Target, a cytotoxin from the Parcubacteria group (possibly a single domain of it): MHLVVRTDDFKRALTRLPSRIRELCDRQLAILESDWRDPRLHTKKLRLRDEIYSFRITSSYRAQFYFSVENRIIVFDVDHRKDAYRKRRR

Starting binder, a nanobody (VHH), numbered sequentially along its chain: QVQLQESGGGLVQAGGSLRLSCAASGRTSGIVAMGWYRQAPGKERELVATIKVGGETKYADSVRGRFTIARDNAKNTVYLQMNSLNPEDTAVYYCNAKRVSGADGARYDYWGQGTQVTVSS

Folding the sequences together gives this model.
């Protein structure tokens, strides 16, 4: 449906993750390319002016994307809830 | 944690041009917008220009048509091309970056230390 493009920042973030999480990420990205509204993704729009979406990799990891002017999906971030517990003061 | 480093400021004659750069480092993957603000002596800090991760730009009316903001996502660097400068553009220019956590929706603002732009008549 939509071509999925991964930014350099996203690729770098992936290299710091365990290999099992990277494999699950690949599966979720394939689903995203097929249908970004697929229920397995738990896609949601973040509160920033209707432009940024997140979707589930696992219960602990989510990724972010936006739609380009060429109607492609640009995945630019992946984040883990563990850092939220240790760094919430920011 | 995001660190911002501005460069490219200086002294220029009225009618001249300058190009400001701001490089982001640290936790950059969640940056959703970058921009420039300025503060002249005795005035409050004001927006100059912003660019969102998707490319949408916004400009203050006072600089529209003269300034151009652009972002190099590969380098996490934002640029401000400043043309047709006049003495009223004299200010400290601050880089700003906005980051969002996709995991919990937390929002963060980061600021550079500023770079002086002085336009002489």
């Amino acid at each position: 449906m939509h071509l999925v493009v991964r930014t350099d920042d996203f690729k770098r973030a992936l290299t710091r993750l365990p290999s099992r999480i990277r494999e699950l990420c690949d599966r979720q990205l394939a689903i995203l390319e097929s249908d970004w509204r697929d229920p397995r993704l738990h896609t949601k729009k973040l509160r920033l002016r209707d432009e940024i979406y997140s979707f589930r990799i696992t219960s602990s990891y989510r990724a972010q994307f936006y739609f380009s002017v060429e109607n492609r999906i640009i995945v630019f971030d992946v984040d883990h809830r563990k850092d939220a517990y240790r760094k919430r003061r920011r | 944690q995001v660190q911002l480093q501005e460069s490219g400021g200086g002294l220029v004659q009225a009618g001249g041009s300058l190009r400001l750069s701001c490089a982001a480092s640290g936790r950059t993957s969640g940056i959703v917008a970058m921009g420039w603000y300025r503060q002249a002596p005795g005035k409050e800090r004001e927006l100059v220009a912003t660019i969102k991760v998707g490319g949408e730009t916004k400009y203050a009316d006072s600089v529209r048509g003269r300034f151009t903001i652009a972002r190099d996502n590969a380098k996490n660097t934002v640029y401000l091309q400043m043309n047709s400068l006049n003495p009223e553009d004299t200010a400290v220019y601050y880089c700003n970056a906005k980051r969002v956590s996709g995991a919990d929706g937390a929002r963060y603002d980061y600021w550079g230390q500023g770079t002086q732009v002085t336009v002489s008549s």

The site centers on target strand residues R62–Q64, Y66 and F76–H80, bordered by helical residues such as D9 and R16 and loop residues such as L46, R47, D50 and R81. The starting binder faces target D9, D77 and F76 with CDR1, Y66 with CDR2, and Q64, R47 and R81 with CDR3. All structures and binding effects here are computational predictions, not experimental measurements.

In this model, V53I with S101R appears to leave the binder worse at binding the target. In CDR2, I53 still packs on target Y66, but the backbone hydrogen bond of V53 is gone. In CDR3, R101 makes only glancing contact, as serine does. The pose shifts, costing binder V32 its packing on target F76 and binder V100 its backbone hydrogen bond to target Q64.

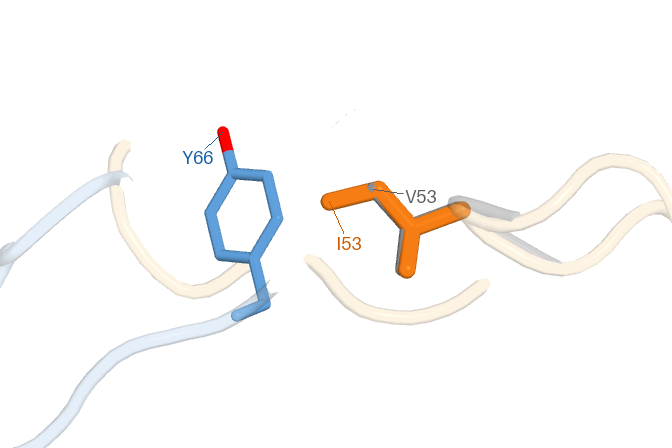
V53I beside target Y66, the old binder laid onto the new pose, with the old side chain gray, the new one orange and target residues blue. These views use one predicted model apiece and draw its polar contacts as dashes; only those that persist from model to model count as bonds in the text.

The CDR3 mutant carrying S101R, D104Y and Y108Q is classified as reducing predicted affinity. Y104 packs on target A84 and Y85, improving on the aspartate's marginal contact, while R101 only grazes target D77 and position 108 stays unengaged. The binder again moves and loses the same contacts with target F76 and Q64.

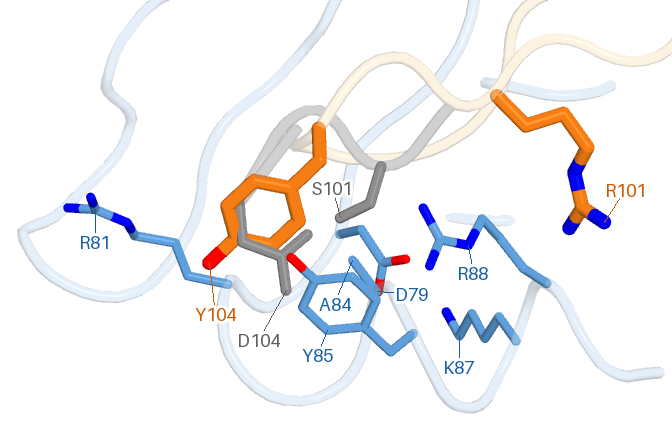
D104Y and S101R with target D79, R81, A84 and Y85.

Were the binder to take on Y108K alone, the expected result would be a loss of binding. Neither side chain touches the target steadily, yet the pose shifts and those F76 and Q64 contacts disappear. The effect may be indirect, perhaps through the shape of CDR3.

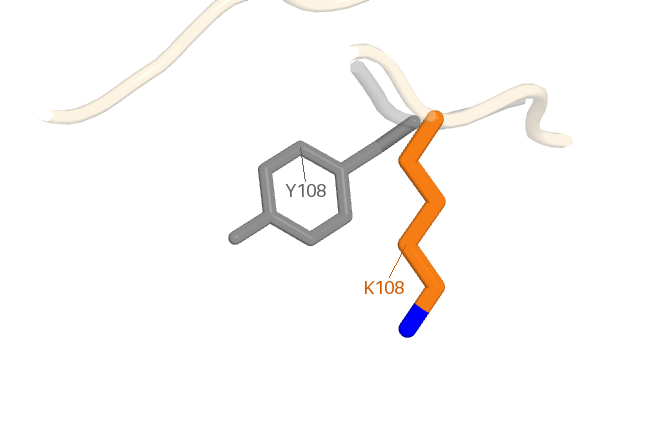
Y108K, the old binder laid onto the new pose, with no target residue close enough to draw.

What is modeled next is G54K with S101E, and it appears to impair binding. Originally, G54 in CDR2 brushes target Y66, and S101 lies near target Q64 and D79. The candidate has no reliable pose, so repulsion between glutamate and target D79 is only a possible explanation.

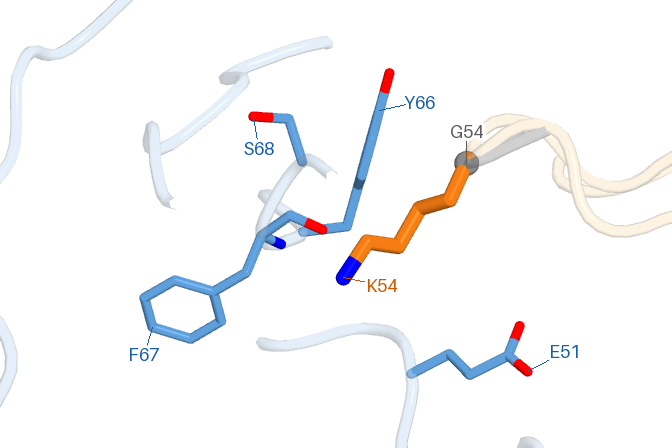
G54K near target E51 and Y66, the variant laid onto the earlier pose.

For A103S, D104G and Y108R together, predicted affinity is severely compromised. Of these CDR3 residues, only A103 has a firm contact beforehand, packing on target R81. No dependable pose remains to show which mutation matters.

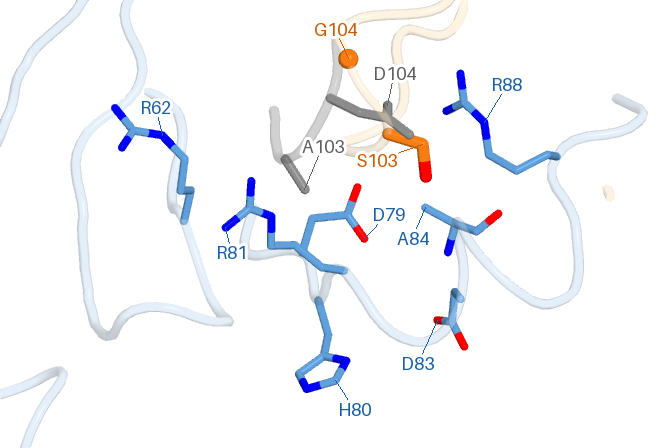
A103S and D104G near target R62, R81 and A84, the variant laid onto the earlier pose.

In this model, A103S with Y108R appears to leave the binder far worse at binding. The pose is again uncertain, so the failure does not require D104G. A polar serine may suit the packing on target R81 less well than alanine, or a second basic replacement of Y108 may disturb the loop.

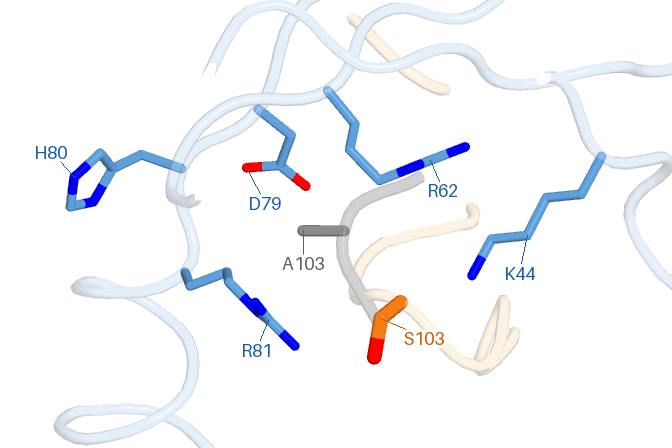
A103S near target R62, D79 and R81, the variant laid onto the earlier pose.

The mutant combining R27H, V53H and Y108I is classified as strongly reducing predicted affinity. R27 in CDR1 only skims target D83, whereas V53 packs on and hydrogen-bonds to target Y66. A polar imidazole may fit that aromatic surface poorly, but the candidate cannot be placed with confidence and the mutations are not separable.

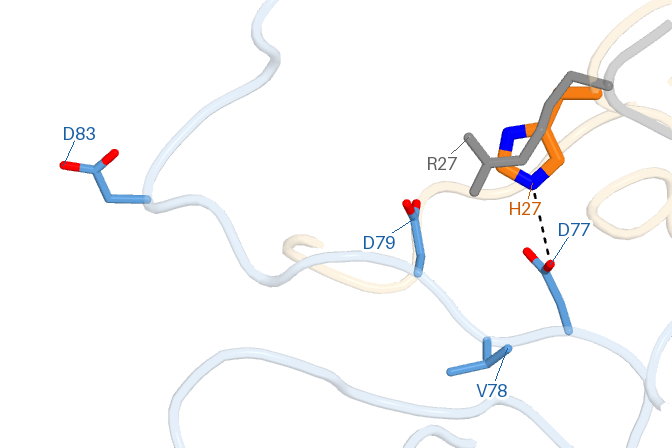
R27H with target D77, V78, D79 and D83.

Were the binder to take on V53I alone, the expected result would be an improvement in binding. The pose adjusts, and I53 keeps the backbone hydrogen bond and packing with target Y66 while also reaching target F76. The extra methylene plausibly lets one hydrophobic side chain cover both rings, and the comparison implicates S101R in the first candidate's decline. V53I is carried forward as the running best.

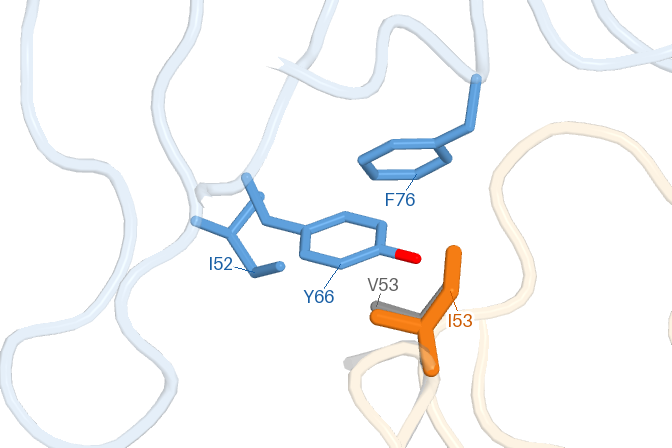
V53I with target I52, Y66 and F76.

Modeled on that background, V32I, G54H and G102Q together appear to impair binding. I32 in CDR1 adds target D50 to the valine's packing on I52 and F76. Replacing glycines that make little contact, H54 hydrogen-bonds to the target D50 backbone, and Q102 in CDR3 to target D77 and the R62 backbone. However, binder I53, S101 and A103 lose interactions with target Y66, D79 and R81, respectively, which may outweigh the gains.

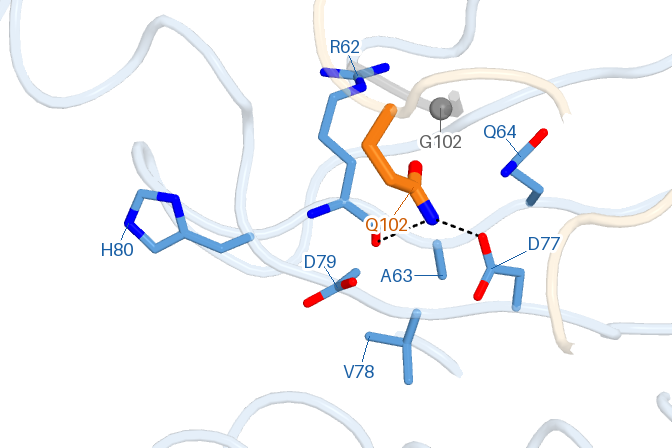
G102Q with target R62, Q64, D77 and D79.

For V100P with R107D, both in CDR3, predicted affinity is heavily compromised. V100 forms a backbone hydrogen bond with target Q64, and proline, which lacks an amide hydrogen and restricts the backbone, could disrupt it. R107 packs on the like-charged target R47, so aspartate looks complementary, but no trustworthy pose emerges.

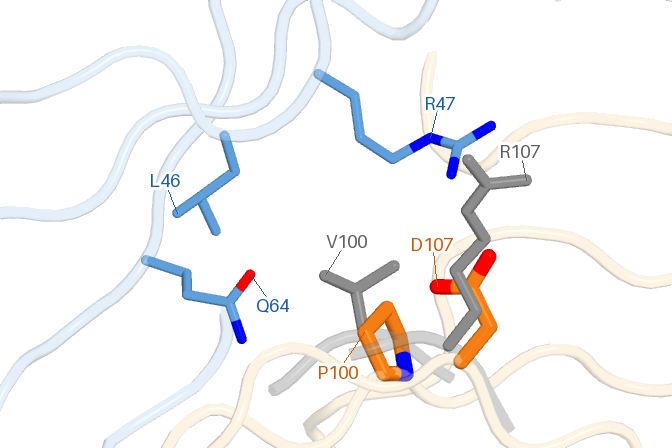
R107D and V100P near target L46, R47 and Q64, the variant laid onto the earlier pose.

In this model, I31W with A103Q appears to leave binding about the same. W31 in CDR1 gives up the isoleucine's faint contact with target F76. Q103 retains packing on target R81, adds R62, and hydrogen-bonds to D79 and K44. In the shifted pose, binder R27 loses a salt bridge to target D79 and binder I53 its hydrogen bond to Y66, so gains and losses may cancel. The running best is unchanged.

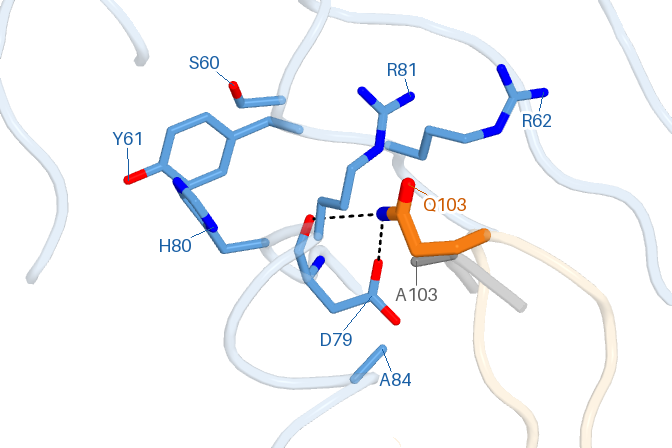
A103Q with target R62, D79, H80 and R81.

The mutant bearing G30S, V32S and S101D is classified as sharply reducing predicted affinity, and its pose is unresolved. G30 in CDR1 lies close to the target strands, V32 packs on target I52 and F76, and S101 hydrogen-bonds to target D79. Removing the hydrophobic valine and placing a carboxylate beside D79 are both plausible causes.

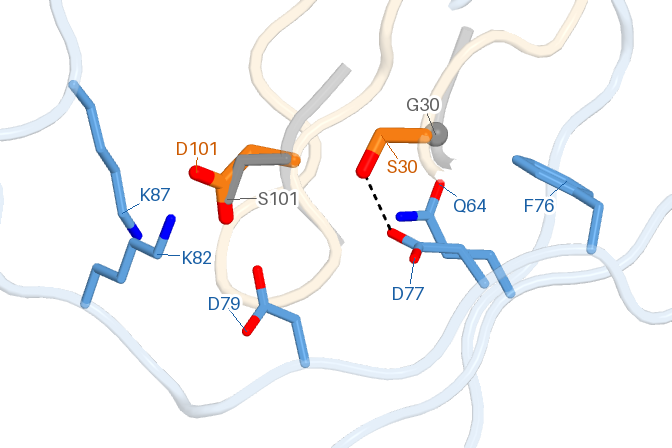
S101D and G30S with target Q64, F76, D77 and D79.

Were the binder to take on G102I and R107S, the expected result would be stronger binding. Where glycine hardly touches, I102 packs across target R62–Q64 and D77–D79. S107 has no steady contact, which ends the close approach of two positive charges at target R47. Binder R99 gains a salt bridge to target D77 and binder A103 a backbone hydrogen bond with K82, although earlier CDR3 contacts with Q64, D79 and R81 lapse. Either mutation may contribute, and both enter the running best.

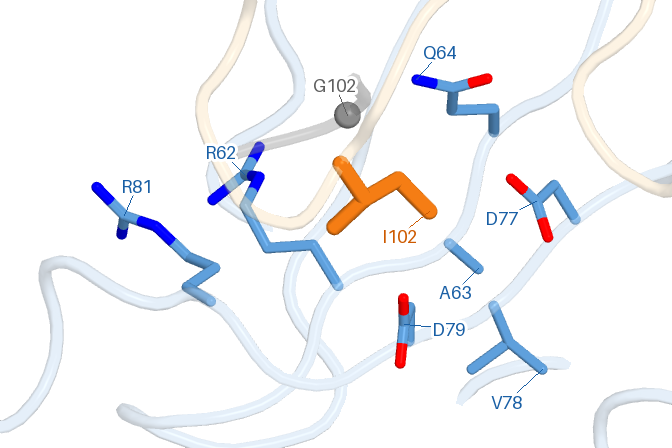
G102I with target R62, A63, Q64, D77, V78 and D79.

What is modeled in this case is I102Q alone, and it appears to impair binding greatly. The isoleucine's packing across the target strands gives way to an uncertain pose. Although polar residues line this patch, it seems to prefer a branched nonpolar side chain, perhaps because that rests well on their backbone and aliphatic portions.

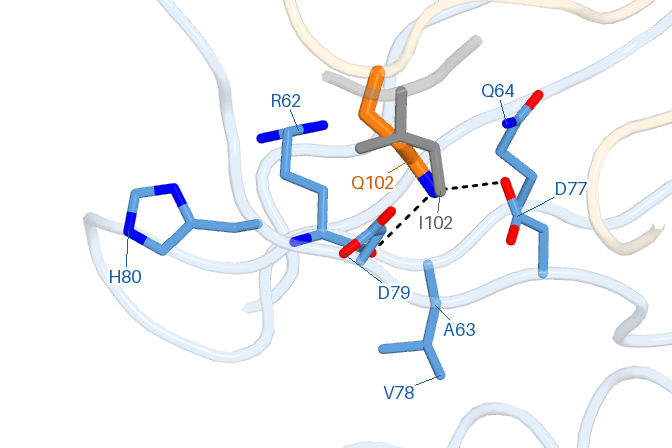
I102Q with target R62, Q64, D77 and D79.

For T28S, R99E and I102F together, predicted affinity is badly compromised, with no reliable pose. T28 in CDR1 hydrogen-bonds to target D9, a role serine might retain. R99E reverses the charge of the CDR3 residue paired with target D77, and phenylalanine may be too bulky for the space I102 occupies. No single cause is established.

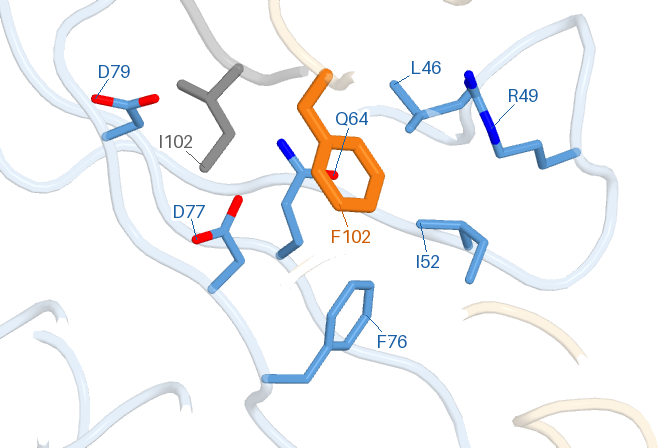
I102F with target L46, Q64, F76, D77 and D79.

In this model, G54H with I102Q appears to leave the binder much worse at binding. As with I102Q alone, the pose is undetermined. Histidine in place of the glycine beside target Y66 does not make up for losing the isoleucine, and its own effect cannot be read here.

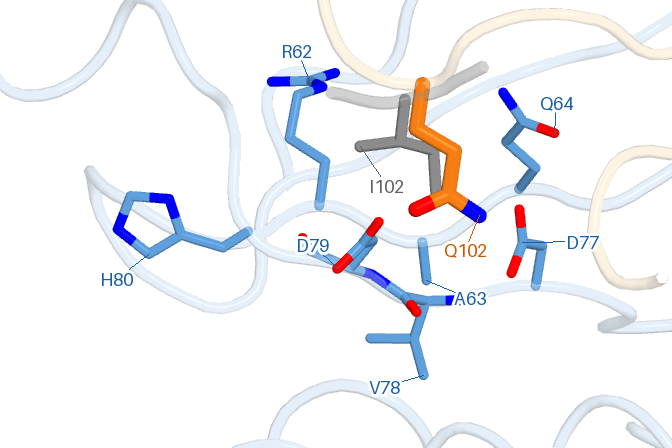
I102Q near target R62, Q64, D77 and D79, the variant laid onto the earlier pose.

The mutant carrying G54H, V100R and A106E is classified as enhancing predicted affinity. H54 packs on target Y66 and hydrogen-bonds to the D50 backbone, both beyond what glycine offers. R100 turns the valine's weak contacts into packing on target L46 and a hydrogen bond to Q64, despite the nearby positive R47. Position 106 in CDR3 has no steady contact before or after. The credit cannot be divided, and all three mutations join the running best.

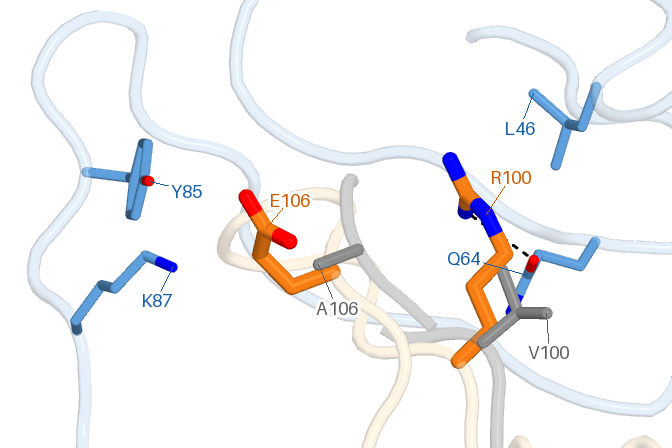
V100R and A106E with target L46, Q64, Y85 and K87.

Were the binder to take on H54F, R100V and I102G, the expected result would be a large loss of binding. In a shifted pose, F54 packs on target E51 and Y66 but cannot supply the histidine's hydrogen bond to D50. V100 packs on target L48 instead of L46 and bonds to Q64 through its backbone. G102 gives up the broad packing on the target strands, plausibly a major cost.

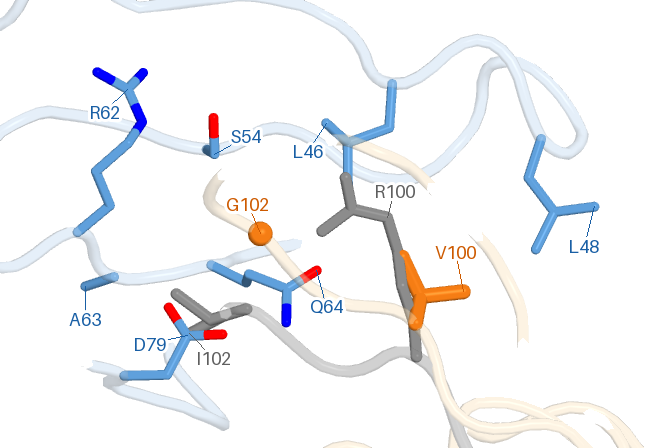
I102G and R100V with target L46, L48, R62, Q64 and D79.

Modeled together, G30L and I102D appear to impair binding severely, and no credible pose results. Leucine may crowd the spot where G30 skirts target Q64, F76 and D77. Aspartate at 102 would replace nonpolar packing with a negative charge near target D77 and D79.

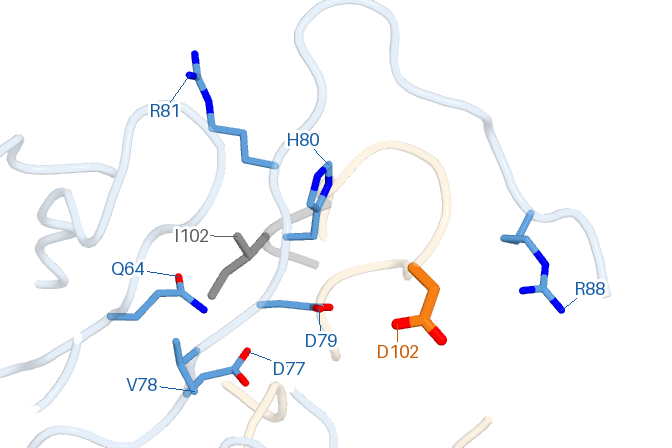
I102D near target Q64, D77, V78 and D79, the variant laid onto the earlier pose.

The overall best design carries V53I, G54H, V100R, G102I, A106E and R107S. It has a confidently modeled interface and is predicted to bind far better than the start.

Final binder: QVQLQESGGGLVQAGGSLRLSCAASGRTSGIVAMGWYRQAPGKERELVATIKIHGETKYADSVRGRFTIARDNAKNTVYLQMNSLNPEDTAVYYCNAKRRSIADGESYDYWGQGTQVTVSS

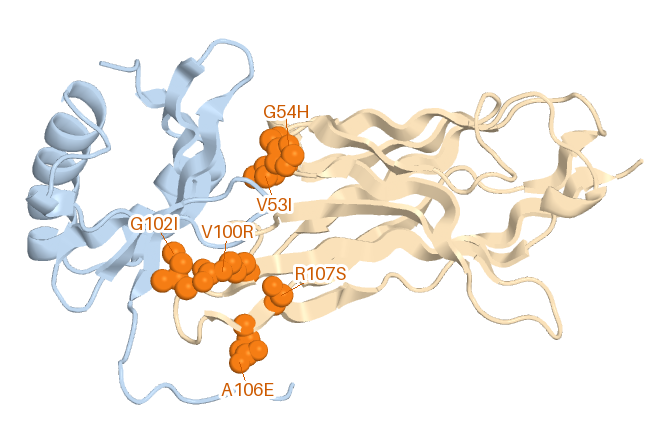
The whole final complex, with the target pale blue, the binder pale orange and side chains that differ from the start as orange spheres.

The predictions favor hydrophobic packing on the target's strands, surrounded by hydrogen bonds. Isoleucine at binder position 102 spans target R62–Q64 and D77–D79, while binder I53 and V32 cover the patch formed by target Y66, F76 and I52. The single-mutation evidence supports isoleucine over valine at 53 and over glutamine at 102. Supported only in combination are a ring that can donate a hydrogen bond at 54, a long arginine at 100 reaching target L46 and Q64, and a small neutral residue at 107. Polar contacts retained in the final design join binder T28 and framework N76 to target D9, binder S29 to target D77, and binder K52 to target D50.

The predictions disfavor glutamine at 102 and, on evidence from combined mutations, aspartate or phenylalanine there, charged residues at 101, glutamate at 99 and proline at 100. Every candidate replacing Y108 also fares worse, even though that residue makes no steady contact. Added contacts seem to help only when the rest of the interface can accommodate them.